Biochemist: The target is a bacterial DUF503 domain-containing protein.

Target sequence: MKSRTKIGLLRVYFHIDEAQSLKQKRQVMRSIKDRLSNQFNVAVAEIGSNDLWQAGELAVVTVANEHQFVDSMLQKINNFFEEELPIRVIEGRIEIF

Starting nanobody, numbered sequentially: QVQLVESGGGLVQAEGSLRLSCLVSGDNVTLDRPGWYRQAPGKQREFVARINSRGVKWYADSVRGRFTISKDNSKKTLYLQMGSLQPEDTAVYYCRLTKKDDYWGQGTQVTVSS

Predicted starting complex, target first:
């Protein structure tokens, strides 16, 4: 019997145009991670650009029992990054395992 | 009603290139977050690329760096420039528009021979 586990990974590179310090960036990143975790059933981690105060990189992971459910969730998270967060998305990458 | 028509598929050798087009027609239609999916025989349909109204692009990791999505709002046309094609890219490619209703084209076959 094949596993009914599908894992979605979204990796997003974005700019935080209003950030003027690493402190301001950390506040924005914390807020983004909290909002994602409150809105979606996901795990979120910072994956790069730690030294840059106007850039951020996040990995977002979710799981479901069917590919179409994972794809739907990742598209909703995509929309959330583009429309609800105080950032400018530069690039996004999607994988479903 | 909305209609999506893909074109530009065909047979191509590995490392080759193709450009797919998707013409969108219908009343009150706009190219808001259009995208491409593909389906290989015996596999689930998978996401390839998406572009939003501001031109921000999203890619499946398997095609990132090789494929480029773009659109022309005045021609209501979505494009997929496919480079460095490999046999694993063989699939029927579909364009998709997900406004209030979920619209799909009928697909165009891309076959990459080794």
């Amino acid at each position: 019997m094949k596993s009914r586990t599908k894992i979605g990974l979204l990796r997003v590179y974005f700019h935080i145009d209003e950030a003027q310090s690493l402190k301001q960036k950390r506040q924005v990143m914390r807020s983004i991670k909290d909002r994602l975790s409150n809105q979606f059933n996901v795990a979120v981690a910072e994956i790069g650009s730690n030294d840059l105060w106007q850039a951020g990189e996040l990995a977002v992971v979710t799981v479901a029992n069917e590919h179409q459910f994972v794809d739907s969730m990742l598209q909703k998270i995509n929309n959330f990054f583009e429309e609800e967060l105080p950032i400018r998305v530069i690039e996004g990458r999607i994988e479903i395992f | 009603q909305v209609q999506l028509v893909e074109s530009g598929g065909g047979l191509v050798q590995a490392e080759g290139s193709l450009r797919l087009s998707c013409l969108v027609s219908g009343d009150n239609v706009t190219l808001d977050r259009p995208g491409w999916y593909r389906q290989a025989p015996g596999k689930q349909r998978e996401f390839v690329a998406r572009i939003n109204s501001r031109g921000v692009k999203w890619y499946a990791d398997s095609v990132r760096g090789r494929f480029t999505i773009s659109k022309d709002n005045s021609k209501k046309t979505l494009y997929l420039q496919m480079g460095s094609l490999q046999p694993e890219d063989t699939a029927v490619y579909y364009c998709r528009l997900t406004k209030k209703d979920d619209y799909w084209g009928q697909g165009t076959q891309v076959t990459v021979s080794s």

Structural biologist: All structures and outcomes here are computed, not measured.

Biochemist: What does Y59→F do? The binder's Y59, in CDR2, makes backbone-to-backbone hydrogen bonds with target G92 and I94.

Structural biologist: The modelled interaction gets stronger, and this mutant becomes the reference. Phenylalanine keeps the same bonds, so the contacts don't explain the gain.

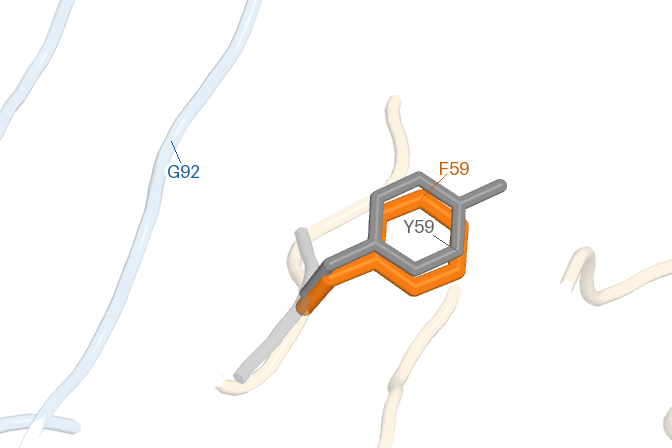
Y59→F near target G92, with the old side chain gray, the new one orange and target residues blue. Here and below, any dashes link polar atoms that lie close in one sampled model; the discussion ignores those that don't recur across predictions.

Biochemist: And R50→S? This CDR2 arginine hydrogen-bonds to target Q75 and N79 and forms a salt bridge with E82.

Structural biologist: It underperforms in silico, with no reliable pose. Serine is uncharged and probably too short to reach those partners.

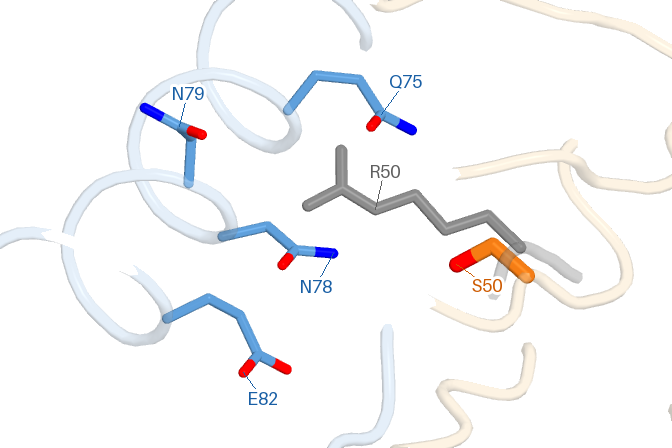
R50→S with target Q75, N78, N79 and E82.

Biochemist: In CDR1, R33 packs against and hydrogen-bonds to target N79, and pairs with E83. What about R33→I?

Structural biologist: The modelled interaction gets much weaker, and the binder's placement is uncertain. Isoleucine offers neither a charge nor a side-chain hydrogen bond to this acidic helix.

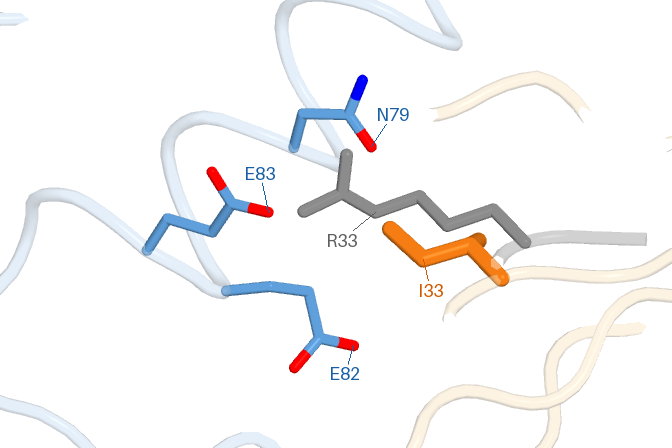
R33→I with target N79, E82 and E83.

Biochemist: V56, in CDR2, rests against target V89. How does V56→T fare?

Structural biologist: The calculation disfavors it. Threonine still contacts V89, but its hydroxyl presumably suits that nonpolar neighbor less than valine's methyl.

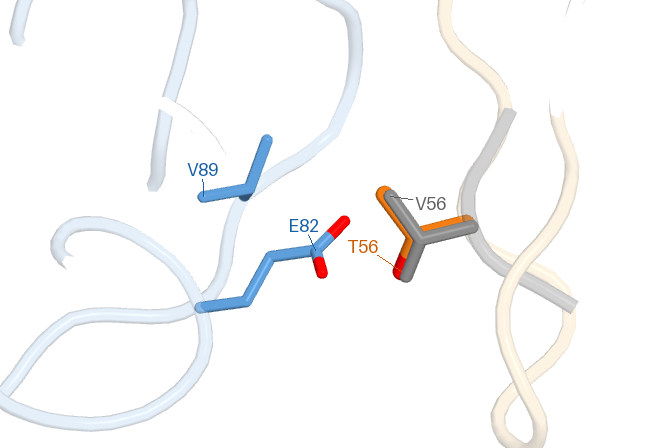
V56→T with target E82 and V89.

Biochemist: Take W58→F. This CDR2 tryptophan lies against target L10, V12, N78, F81, E82, V89 and G92, and hydrogen-bonds to E82.

Structural biologist: That is predicted to destabilize the complex. The smaller ring loses L10, V12, F81 and the hydrogen bond, apparently without gaining anything in return.

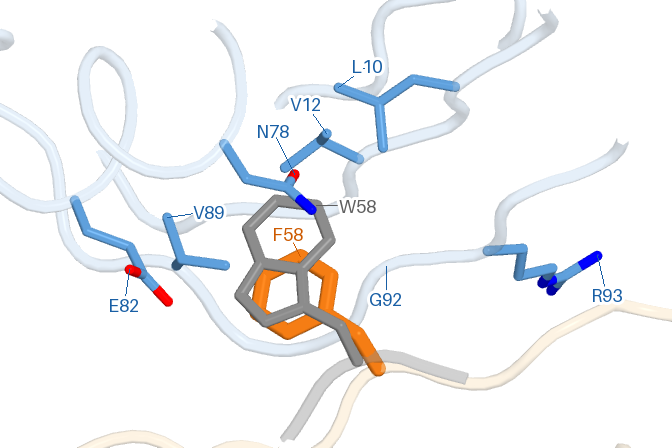
W58→F with target L10, V12, N78, E82, V89, G92 and R93.

Biochemist: What happens with R33→Q, replacing the arginine that engages target N79 and E83?

Structural biologist: It underperforms badly in silico and yields no dependable pose. Glutamine can hydrogen-bond, so arginine's charge or reach probably matters beyond mere polarity.

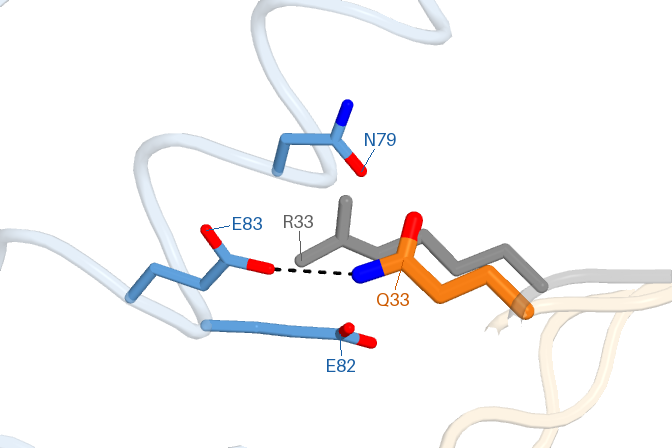
R33→Q with target N79, E82 and E83.

Biochemist: And R50→P, where arginine links target Q75, N79 and E82?

Structural biologist: The calculation strongly disfavors it, and the pose is unresolved. Proline cannot supply those bonds and may also distort the binder's strand.

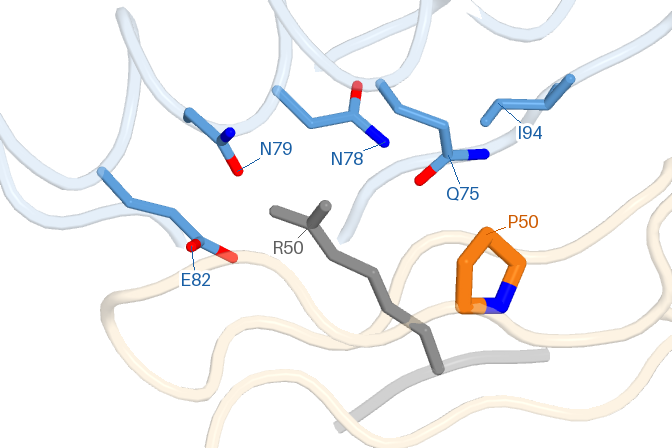
R50→P laid onto the reference's pose, with target Q75, N78, N79, E82 and I94.

Biochemist: CDR2's N52 touches and hydrogen-bonds to target E82. What does N52→Y do?

Structural biologist: The modelled interaction gets weaker. Tyrosine packs against target N78, N79 and E82 and hydrogen-bonds to N79, including its backbone, while binder V56 gains contact with E82. But binder R33 and R50 lose their hydrogen bonds to N79, and R50 its salt bridge to E82. The ring seems to crowd out more valuable interactions.

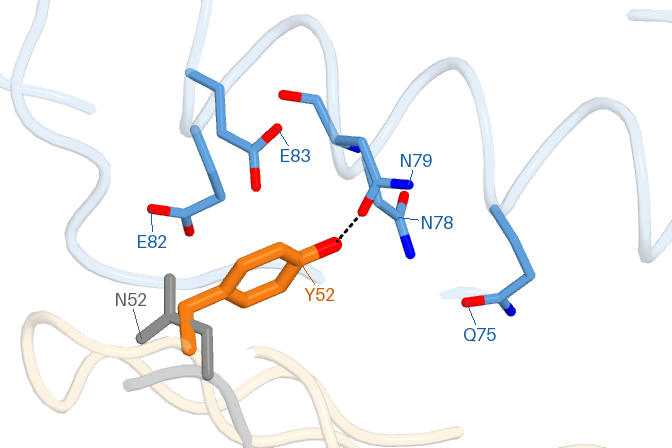
N52→Y with target Q75, N78, N79, E82 and E83.

Biochemist: How about R33→Y, in place of arginine's contacts with target N79 and E83?

Structural biologist: It is predicted to destabilize the complex greatly, with no trustworthy pose. Like isoleucine and glutamine, tyrosine lacks positive charge, which points to the salt bridge.

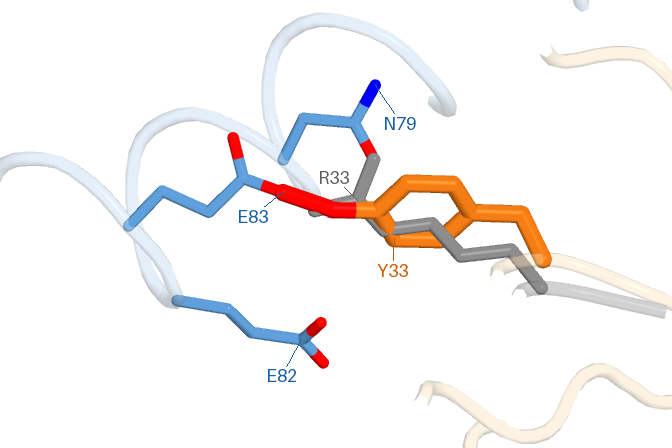
R33→Y with target N79, E82 and E83.

Biochemist: What of V56→N, at the valine touching target V89?

Structural biologist: This mutant underperforms in silico, and its placement is unclear. As with threonine, polarity probably sits poorly against V89.

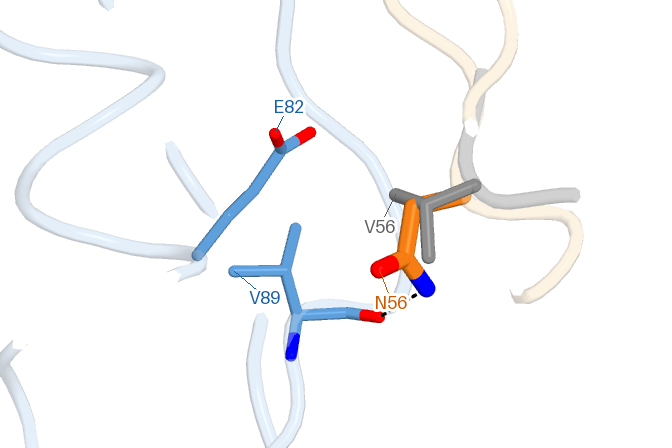
V56→N with target E82 and V89.

Biochemist: The reference's F59 pairs its backbone with target G92 and I94. What does F59→M bring?

Structural biologist: The calculation favors it, so methionine is carried forward. The backbone bonds persist, showing that they need no aromatic ring, though the contacts again leave the improvement unexplained.

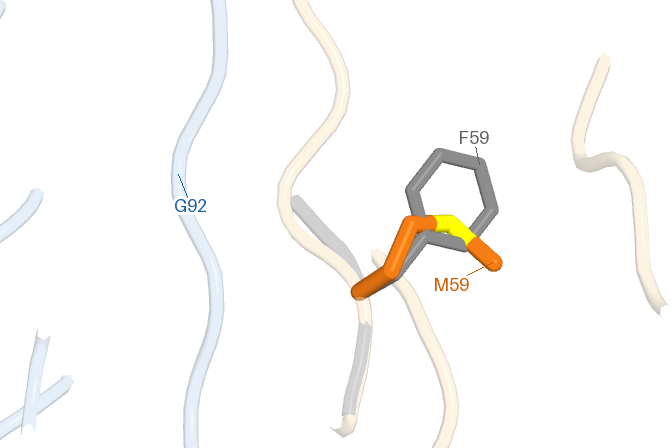
F59→M near target G92.

Biochemist: Consider W58→D. Tryptophan hydrogen-bonds to target E82 and covers a patch including L10, V12, F81 and V89.

Structural biologist: The modelled interaction gets far weaker, and no convincing pose emerges. Aspartate would put a negative charge on a largely nonpolar surface beside E82, likely a poor match for both.

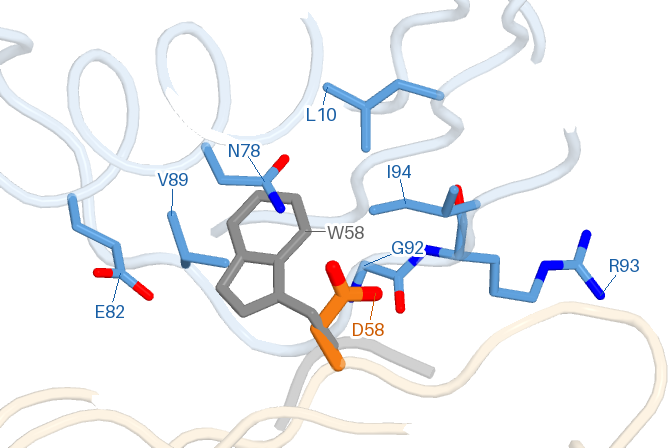
W58→D laid onto the reference's pose, with target L10, N78, E82, V89, G92, R93 and I94.

Biochemist: And W58→L, replacing that same broad contact and the bond to target E82?

Structural biologist: It outperforms the reference by a wide margin in silico and takes its place. Leucine keeps target N78 and G92, gives up the rest, and adds R93 and I94. Since phenylalanine is disfavored, smaller size alone isn't the explanation. A branched, nonpolar side chain may fit better against the target strand that binder M59 pairs with.

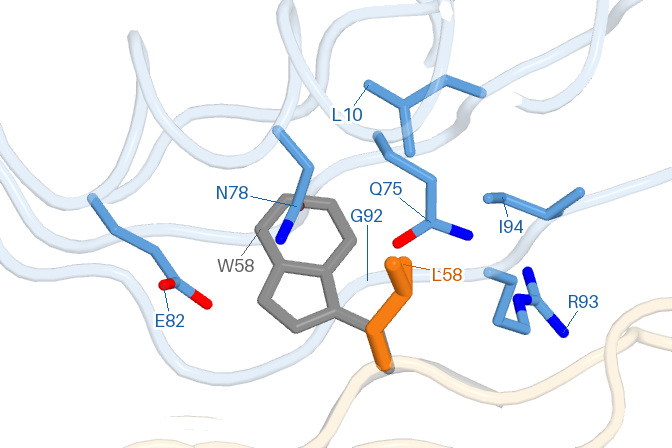
W58→L with target L10, Q75, N78, E82, G92, R93 and I94.

Biochemist: R50 still bonds to target Q75, N79 and E82. What happens with R50→D?

Structural biologist: The change is predicted to destabilize the complex. Aspartate only grazes Q75, and binder R33 loses its salt bridge to target E83. A short, negative side chain near E82 probably unsettles the surrounding network.

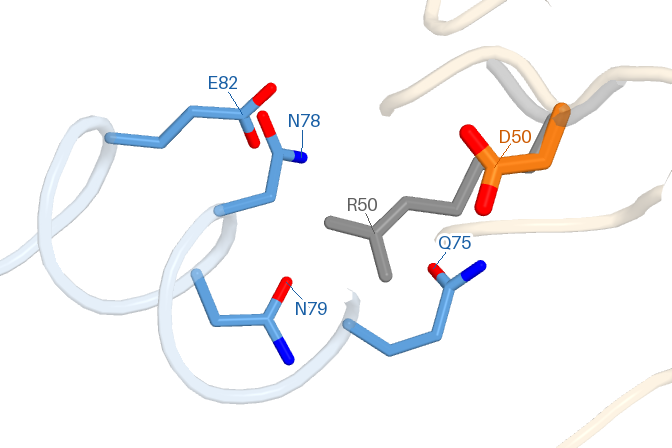
R50→D with target Q75, N78, N79 and E82.

Biochemist: With L58 and M59 in the binder, V56 still contacts target V89. How does V56→N fare here?

Structural biologist: The calculation disfavors it again. Asparagine just brushes target E82 and V89, and although binder R64 gains packing against target E91, that apparently doesn't replace valine's nonpolar contact.

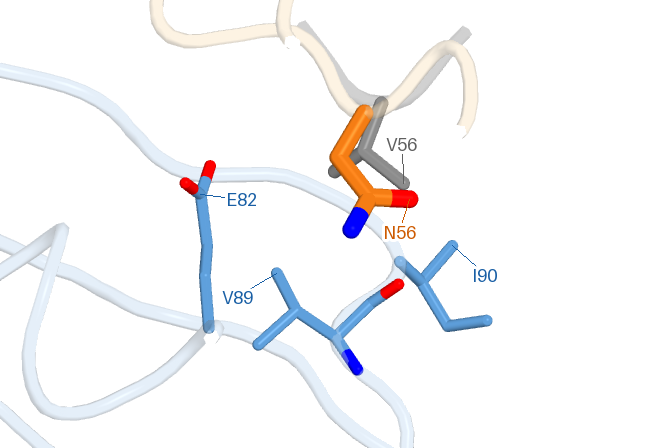
V56→N with target E82, V89 and I90.

Biochemist: And R50→Y, exchanging the arginine that reaches target Q75, N79 and E82?

Structural biologist: The modelled interaction gets much weaker. Tyrosine hydrogen-bonds to target N78 and E82, but the salt bridge and the bonds to Q75 and N79 disappear. Hydrogen bonding alone seems unable to replace arginine's flexible reach and charge.

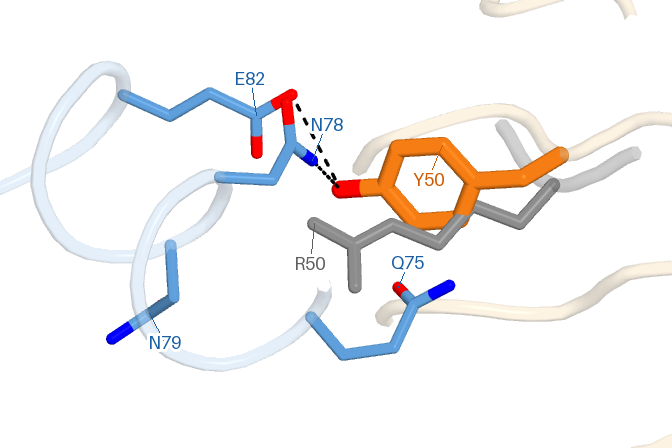
R50→Y with target Q75, N78, N79 and E82.

Biochemist: Which design comes out best overall?

Structural biologist: The one carrying W58→L + Y59→M. It far outperforms the starting nanobody in silico, with a confidently predicted interface.

Final sequence: QVQLVESGGGLVQAEGSLRLSCLVSGDNVTLDRPGWYRQAPGKQREFVARINSRGVKLMADSVRGRFTISKDNSKKTLYLQMGSLQPEDTAVYYCRLTKKDDYWGQGTQVTVSS

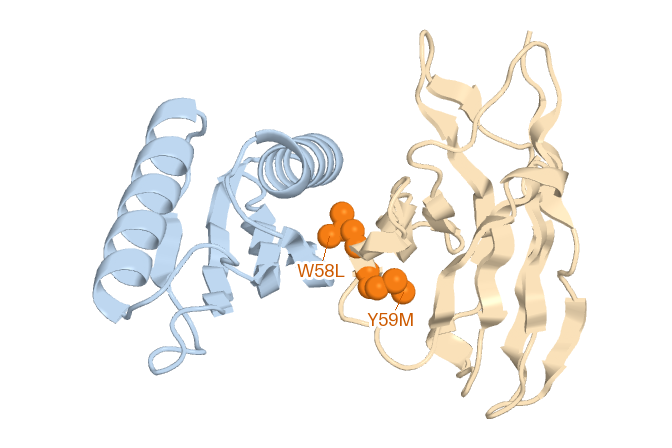
The final complex, target pale blue and binder pale orange, with side chains that differ from the start as orange spheres.

Biochemist: So what does this target want from a binder?

Structural biologist: Against the target helix bearing Q75, N79, E82 and E83, the predictions favor long, positive side chains, binder R33 and R50, with a compact polar N52 beside them. Along the target's strand, they favor nonpolar ones: binder V56 against V89, L58 against G92, R93 and I94, and methionine at 59. The backbones of binder K57 and M59 pair with that strand.

The binder's framework also contributes in the model, though those positions go untested: Y37 meets target D71, F47 meets Q75 and I94, D61 pairs with R11 and R93, and R64 with E91.

The predictions argue against replacing R33 or R50, putting a bulky ring at 52, making 56 polar, or placing an acid at 58, where leucine's fit appears to count for more than an aromatic ring's breadth.